# Side-chain swaps in a nanobody against a UPF0102 protein

The target was SAMN06265361_102114, a UPF0102 family protein from the bacterial family Thermoactinomycetaceae, and the binder was a 119-residue nanobody (VHH).

Target sequence: MNRDRRQTVGRIGEEAAARLLMKKGYRILDRNWRSKLGEIDIVASQGELLVIVEVRTTTGNHFGAGMESVDYRKQQKVRRLATQYAQMHHRLGCPQRIDVMSVLLSRDLTPVRIDHIEGAF

Starting nanobody: QWQLVESGGGLVQAGGSLRLSCTASGFILSEMIHGWYRQTAGNEREWVAFILRSGSTYYADSVKGRFTISRDNAKNTVYLQMNSLKPEDTAVYYCATHEQTIGGINSYWGQGTPVTVSS

Predicted starting complex, target first:
């Protein structure tokens, strides 16, 4: 179960996060955008604001686990990816924000909660 | 308003097949995450399969290769085709739909359809 379950957990979380963004009026520009540096889970816009979203999905009974800070190395990687995306899409001059969306699933993978942390880093 | 109507359960011999159906009314399945779950007495409900809005499918290891989830958007119905059934597949099978709202996540569950696989 480990490998396939972890992929499934991640995909459920990303789907739920994208839906919440759309319900909030964001426009989804890209999902699972890849470069040599890594992957951005969701790229969205809110007017001229470019929003880079890191989705963190956890399972089980650890309330608050998804609210932990993203470690410094991961933060720097996401910042570099955000810059690369903006450069390729001619948006370097546009305001940018990096958000974290923490998704909690129960042990049976039922989605339970999403926390949307705007400007997380 | 919202309904999930499950059908297709029953008694089957090991090695046999069943097809479960879950028909929704009051929402459009192609815009939500849908899944099949199962539960035996005294145990926690476990995930069996998901189909995402994109059409991508995911399966629990215990059923991979034997079960297939699919969706018919014209009929607003999600199916679980269960082949090569084993006694260990005996459970009540539930269809569920998960809707993200701004206020939270709503989960809608069917009443369950029993499946018994005899050896």
């Amino acid at each position: 179960m480990n490998r396939d379950r972890r992929q499934t957990v991640g995909r459920i979380g990303e789907e739920a996060a994208a839906r919440l963004l759309m319900k909030k009026g964001y426009r989804i520009l890209d999902r699972n955008w890849r470069s040599k540096l890594g992957e951005i889970d969701i790229v969205a816009s809110q007017g001229e604001l470019l929003v880079i979203v890191e989705v963190r999905t956890t399972t089980g009974n650890h309330f608050g686990a998804g609210m932990e800070s993203v470690d410094y190395r991961k933060q720097q990687k996401v910042r570099r990816l955000a810059t690369q995306y903006a450069q390729m899409h001619h948006r370097l001059g546009c305001p940018q924000r990096i958000d974290v969306m923490s998704v909690l699933l129960s042990r049976d993978l039922t989605p339970v909660r999403i926390d949307h942390i705007e400007g997380a880093f | 308003q919202w309904q999930l109507v499950e059908s297709g359960g029953g008694l089957v011999q090991a090695g046999g097949s069943l097809r479960l159906s879950c028909t929704a009314s009051g929402f459009i399945l192609s815009e939500m995450i849908h899944g099949w779950y199962r539960q035996t007495a005294g145990n926690e409900r476990e995930w069996v399969a998901f189909i995402l809005r994109s059409g991508s499918t995911y399966y629990a290891d215990s059923v991979k290769g034997r079960f297939t989830i699919s969706r018919d958007n014209a009929k607003n119905t999600v199916y679980l085709q269960m082949n090569s059934l084993k006694p260990e597949d005996t459970a009540v099978y539930y269809c569920a739909t998960h809707e993200q709202t701004i206020g939270g996540i709503n989960s809608y569950w069917g009443q369950g359809t029993p499946v018994t696989v005899s050896s």

The site on the target combined a helical face, running from Asp4 to Lys24, with a stretch of loop and strand from Arg107 to Ile114. Residues are numbered sequentially along each chain, without an antibody numbering scheme.

All structures were predicted, and every verdict on binding was computed from them rather than measured. Each candidate was made from the best design so far, called the parent, and compared with it.

## Candidate 1: F50M

The F50M swap in CDR2 ranked lower than the starting design. It exchanged a rigid aromatic ring for a flexible chain, but neither nanobody could be placed reliably on the target, so no contacts explained the drop.

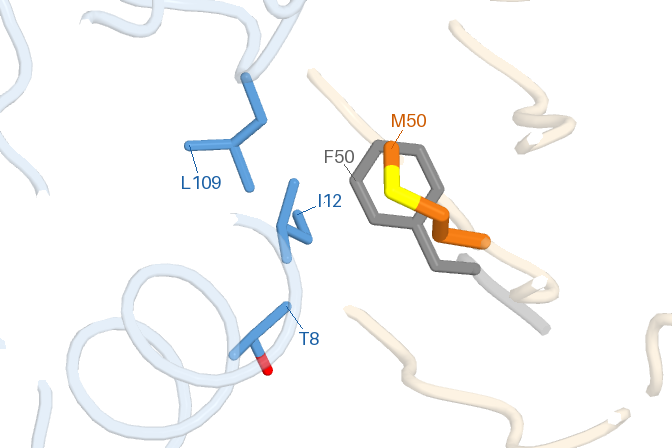
F50M near target Thr8, Ile12 and Leu109, with the old side chain in gray, the new one in orange and target residues in blue. Only one of the repeated predictions is pictured each time, with dashes for its possible hydrogen bonds; the discussion ignores those that don't recur across predictions.

## Candidate 2: Y58W/T101V

Y58W/T101V came out behind in the prediction. One swap enlarged a CDR2 ring, and the other replaced a CDR3 hydroxyl with a methyl group. The binding geometry remained uncertain, and neither swap could be singled out.

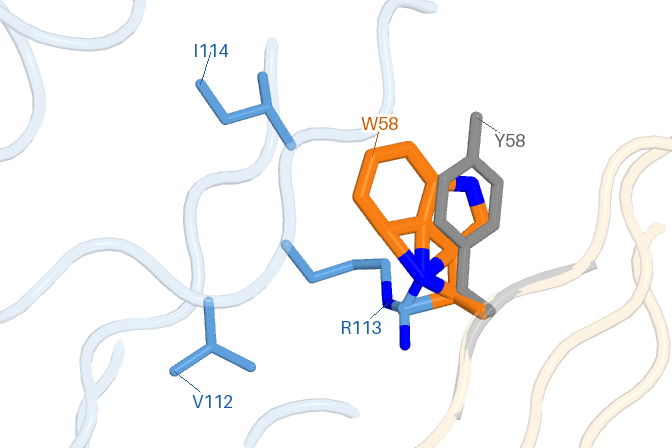
Y58W near target Val112, Arg113 and Ile114, with the parent laid onto the candidate's pose.

## Candidate 3: E31D/I105V

With E31D/I105V, the nanobody was expected to be a weaker binder. These swaps shortened an acid in CDR1 and a hydrophobic side chain in CDR3. Again there was no trustworthy interface to interpret, and the starting design remained the parent.

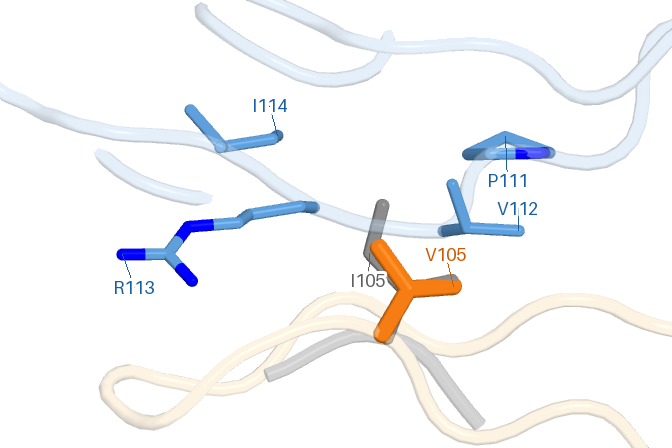
I105V beside target residues Pro111 to Ile114.

## Candidate 4: Q100I

Q100I, in CDR3, ranked far higher. With polar Gln100 the nanobody had no settled placement, whereas Ile100 rested against Ala16, Arg19 and Leu20 on the target helix.

Alanine, leucine and the hydrocarbon stem of arginine offer a largely nonpolar surface. Isoleucine probably suited it because it could be buried without taking an amide out of water. This candidate became the parent.

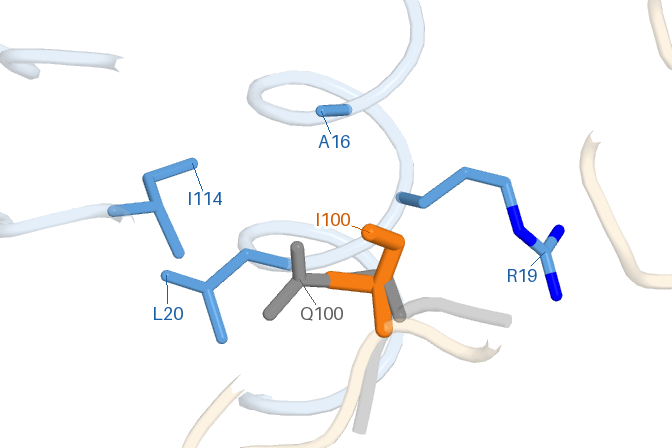
Q100I among target Ala16, Arg19, Leu20 and Ile114.

## Candidate 5: Y58W/I100W

Y58W/I100W was predicted to destabilize the complex severely. In the parent, Tyr58 lay against target Thr8 and Arg11, while Ile100 met the helix farther along. With both tryptophans, the nanobody's position became uncertain again. The bulky ring may have overfilled the space at position 100, though the swap at 58 could also have contributed.

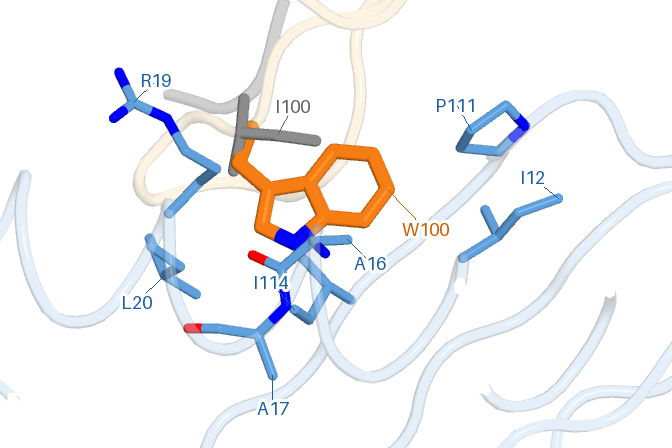
I100W near target Ala16, Arg19, Leu20 and Ile114, with the candidate laid onto the parent's pose.

## Candidate 6: Y58N/H98L

The prediction put Y58N/H98L far behind. The swaps removed two rings: Tyr58, which had met target Thr8 and Arg11, and His98 in CDR3, which had leaned on target Thr110 and Pro111. No dependable arrangement emerged for the candidate, so the cause was unresolved.

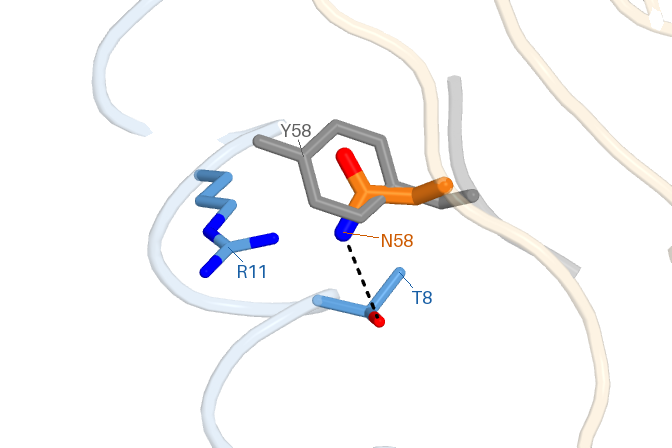
Y58N beside target Thr8 and Arg11.

## Candidate 7: R53K/I105T

R53K/I105T ranked far lower. In CDR2, Lys53 kept a positive charge close to target Arg19, as Arg53 had. Ile105 had lain along target Pro111, Val112, Arg113 and Ile114. Thr105 hydrogen-bonded to the backbone of Pro111 and Val112 but packed against only Pro111 and Ile114. The new bonds may not have repaid the lost nonpolar contact, although the two swaps were not separated.

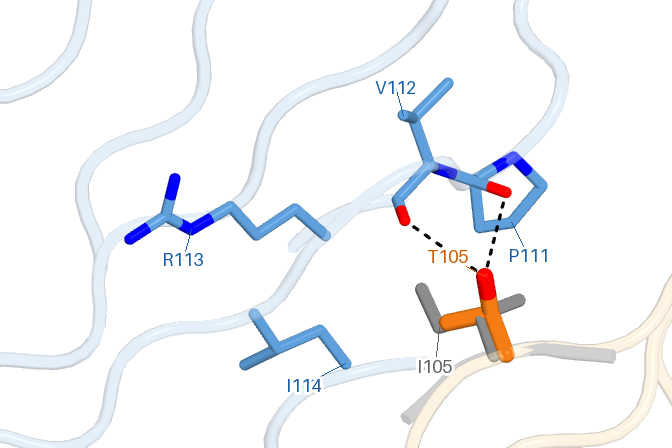
I105T alongside target residues Pro111 to Ile114.

## Candidate 8: F50I/I105M

A weaker binder was expected from F50I/I105M. Like Phe50, Ile50 touched target Ile12 and Leu109, and Met105 kept the partners of Ile105. The nanobody's Leu52 even gained contact with target Arg11, so the contacts did not account for the decline.

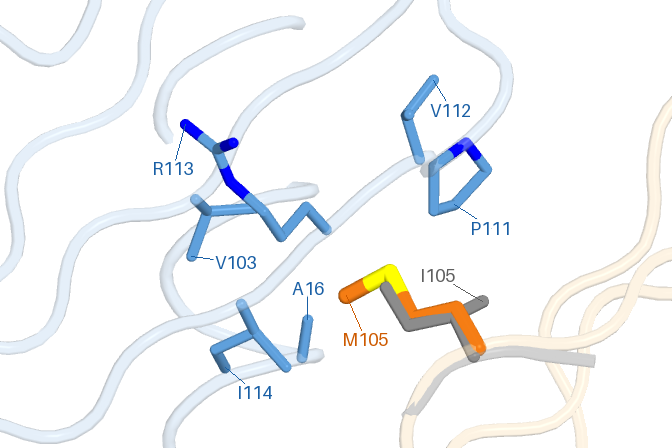
I105M with target Ala16, Val103 and Pro111 to Ile114.

## Candidate 9: R53H/I100E

R53H/I100E was predicted to destabilize the complex greatly. His53 replaced the like-charge pairing at target Arg19 with a hydrogen bond and added a backbone hydrogen bond with target Glu15. Target Lys23 gained a backbone hydrogen bond with the nanobody's Glu100 and a salt bridge with its Glu99, but lost contact with its Ile102.

Glu100, however, still sat against target Ala16, Arg19 and Leu20. Burying a carboxylate there plausibly cost more than the polar contacts returned, though a role for His53 could not be excluded.

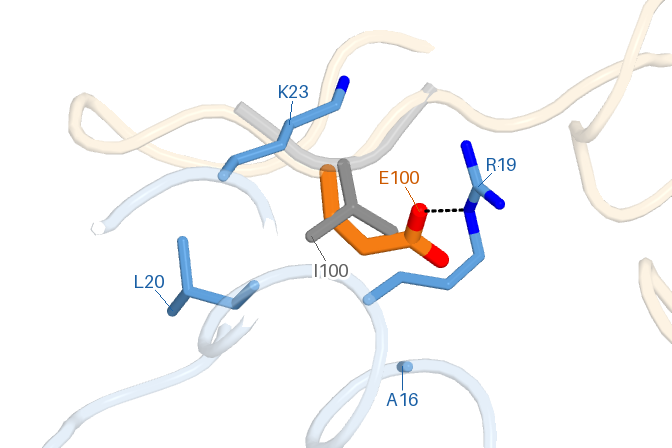
I100E among target Ala16, Arg19, Leu20 and Lys23.

## Candidate 10: I33Q

The CDR1 swap I33Q came out far behind in the prediction. Ile33 had pressed against target Glu15, while Gln33 only grazed Glu15, Ala16 and Pro111. A flexible amide was apparently a poor substitute for a branched hydrophobic group, even next to a charged residue.

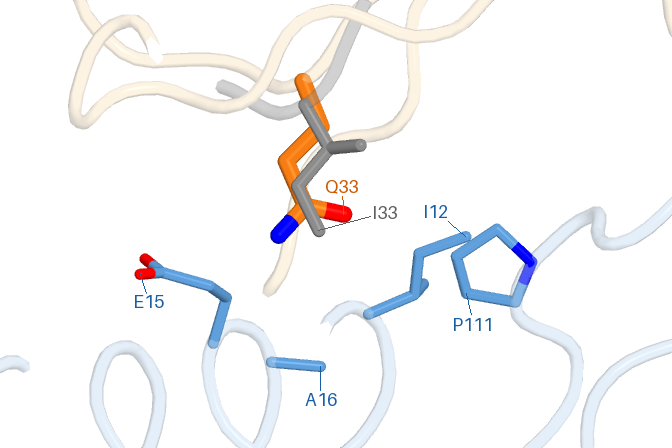
I33Q near target Ile12, Glu15, Ala16 and Pro111.

## Candidate 11: F50V

F50V ranked about level with the parent and was not kept. Val50 held on to target Ile12 but no longer reached Leu109, while the nanobody's Leu52 picked up target Arg11. The aromatic ring therefore seemed dispensable.

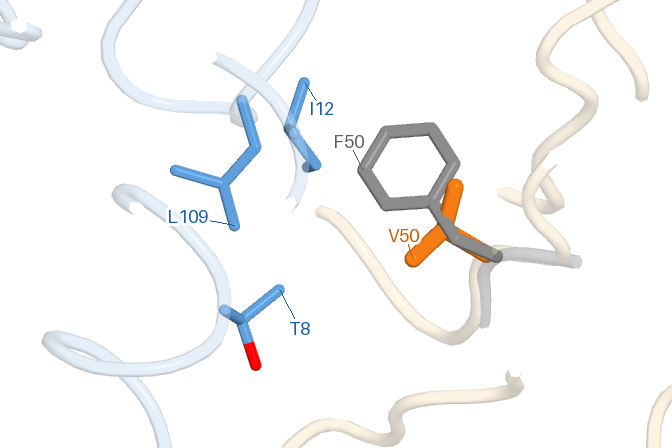
F50V near target Thr8, Ile12 and Leu109.

## Candidate 12: Y58T/H98L

Y58T/H98L was expected to be a much weaker binder. The parent's ring contacts with target Thr8, Arg11, Thr110 and Pro111 gave way to an uncertain placement. H98L was a suspect, being shared with candidate 6, but both candidates also put a small polar residue at position 58.

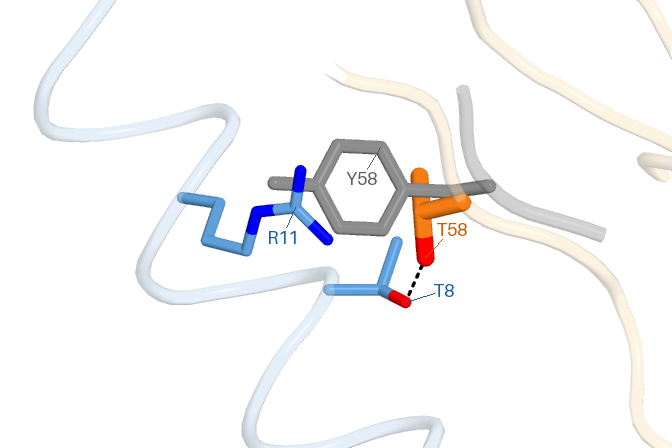
Y58T beside target Thr8 and Arg11.

## Candidate 13: H98F/I105V

H98F/I105V came out roughly even in the prediction, leaving the parent in place. Phe98 preserved the contacts with target Thr110 and Pro111, and Val105 still spanned target Pro111 to Ile114. Keeping a flat ring and a branched hydrophobic group probably made the pair tolerable.

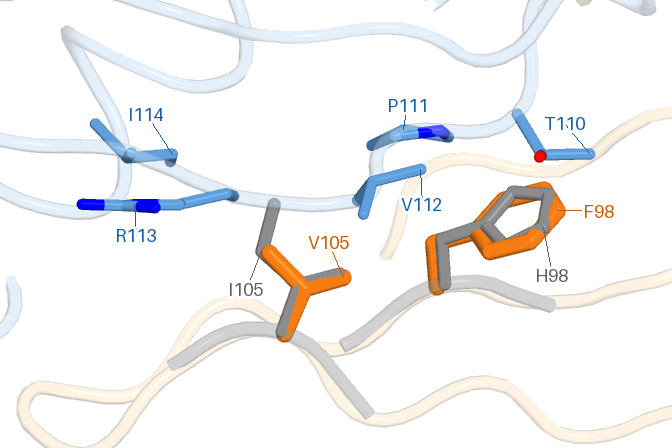
H98F and I105V along target residues Thr110 to Ile114.

## Candidate 14: F50L

F50L ranked far lower. Leu50 kept target Ile12 and lost Leu109, but valine had done the same without penalty. The difference may have lain elsewhere: the nanobody's Glu31 lost a backbone hydrogen bond with target Arg19, its Ile33 left target Glu15, and its Trp47 left target Thr8. Leucine branches farther from the backbone than valine, and that shape perhaps unsettled the wider interface.

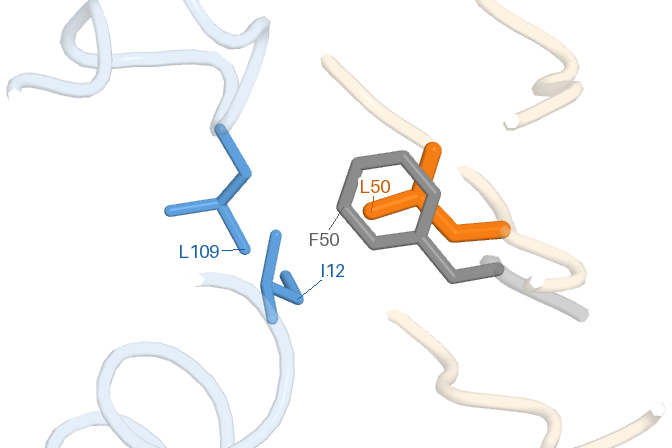
F50L beside target Ile12 and Leu109.

## Candidate 15: H98V

H98V was predicted to destabilize the complex. His98 had covered target Thr110 and Pro111, whereas Val98 reached only Pro111. A new hydrogen bond from framework Tyr37 to target Thr110 apparently did not compensate, suggesting that the ring's breadth mattered.

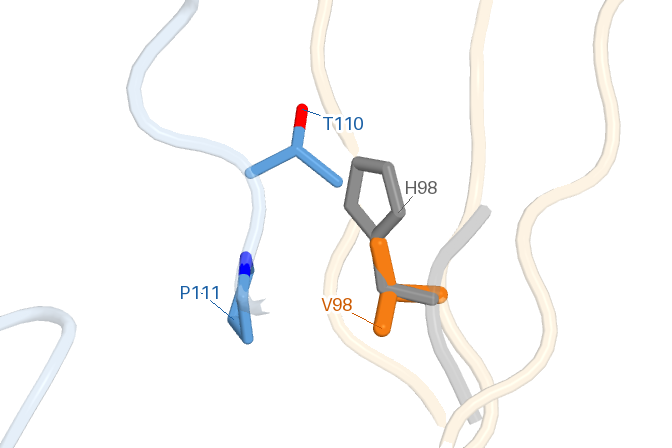
H98V next to target Thr110 and Pro111.

## Candidate 16: R53W/T101V

R53W/T101V was expected to bind about as well as the parent and was not carried forward. Trp53 removed the positive charge near target Arg19 and spread over Glu15, Ala16 and Arg19, but the nanobody's Ile33 lost its contact with Glu15. Gains and losses may have cancelled. Val101, like Thr101, merely brushed target Leu20.

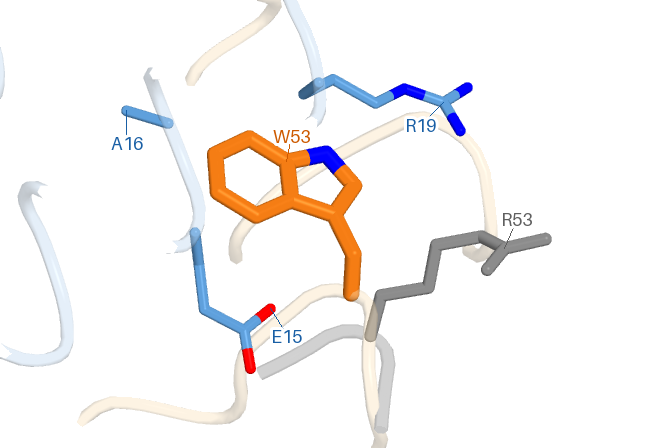
R53W near target Glu15, Ala16 and Arg19.

## Candidate 17: R53T/Y58L

R53T/Y58L came out ahead in the prediction and became the parent. Thr53 removed the like-charge pairing with target Arg19 and formed both side-chain and backbone hydrogen bonds with target Glu15. Its neighbor Ser54 added another backbone bond with Glu15. Leu58 kept the tyrosine's partners, target Thr8 and Arg11, and also reached nonpolar Ile12. Either swap, or both, could have supplied the gain.

The nanobody's Tyr37 also bonded to target Thr110, and its Ile100 reached target Ile114, but both contacts had appeared in lower-ranked candidates too.

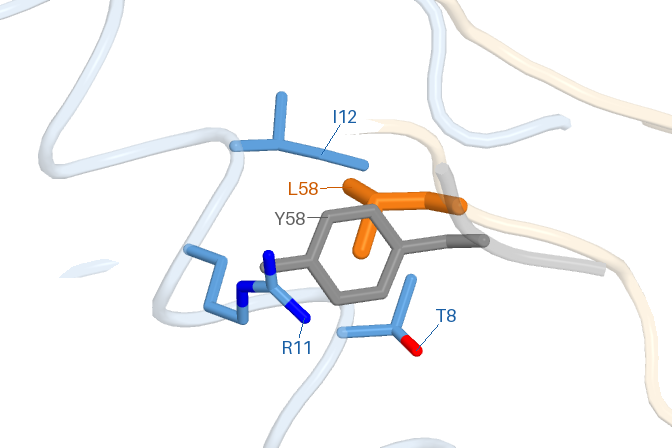
Y58L beside target Thr8, Arg11 and Ile12.

## Candidate 18: T53K

T53K ranked lower than its parent. Lys53 retained the backbone hydrogen bond with target Glu15, but lost threonine's side-chain bond and returned a positive charge to the vicinity of target Arg19. The nanobody's Ser54 also lost its bond with Glu15, and its Trp47 parted from target Asp108. This single swap suggested that a small hydroxyl suited the spot better than a long, positively charged chain.

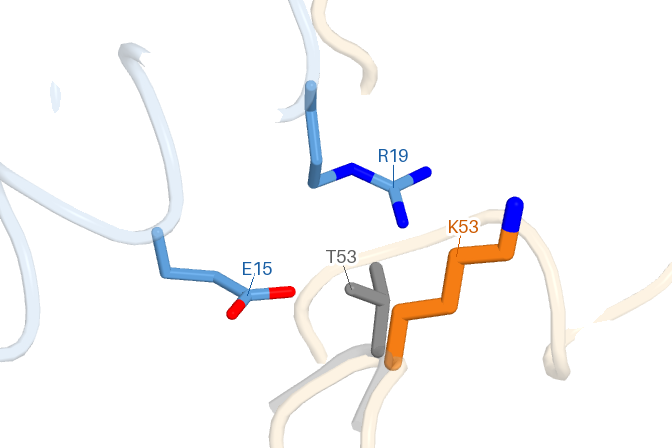
T53K near target Glu15 and Arg19.

## The final design: R53T/Y58L/Q100I

Candidate 17 was the best overall. It carried R53T/Y58L/Q100I, ranked far higher than the start and had a confidently predicted interface.

Final sequence: QWQLVESGGGLVQAGGSLRLSCTASGFILSEMIHGWYRQTAGNEREWVAFILTSGSTLYADSVKGRFTISRDNAKNTVYLQMNSLKPEDTAVYYCATHEITIGGINSYWGQGTPVTVSS

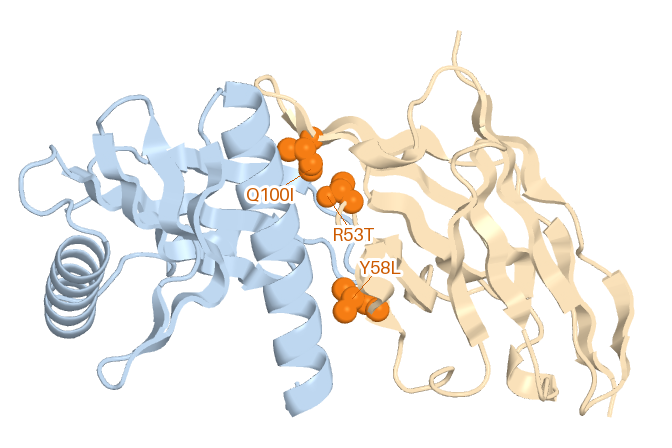
The final complex, with the target in pale blue, the nanobody in pale orange and the side chains changed by R53T/Y58L/Q100I as orange spheres.

## What this target wanted from a binder

Above all, the predictions favored hydrophobic contact from CDR3. Ile100 against target Ala16, Arg19, Leu20 and Ile114 had the clearest support. Beside it, Ile102 met target Lys23 and Lys24, and Ile105 lay along target Pro111 to Ile114. Position 98 fared best with a ring over target Thr110 and Pro111.

Along the helix, the favored combination was Ile33 and a small hydrogen-bonding Thr53 at target Glu15, with Leu58 and either Phe50 or Val50 at target Ile12. Framework residues, never varied, completed the modelled interface: Trp47 and Tyr37 added packing, while Arg45 and Lys64 formed salt bridges with target Asp108 and Asp4, respectively.

Single swaps argued against glutamine at nanobody positions 33 and 100, leucine or methionine at 50, lysine at 53 and valine at 98. Paired swaps cautioned, less directly, against tryptophan or glutamate at 100 and small polar residues at 58 or 105. Overall, the predictions favored new hydrogen bonds only when the hydrophobic side chains of CDR3 stayed in place.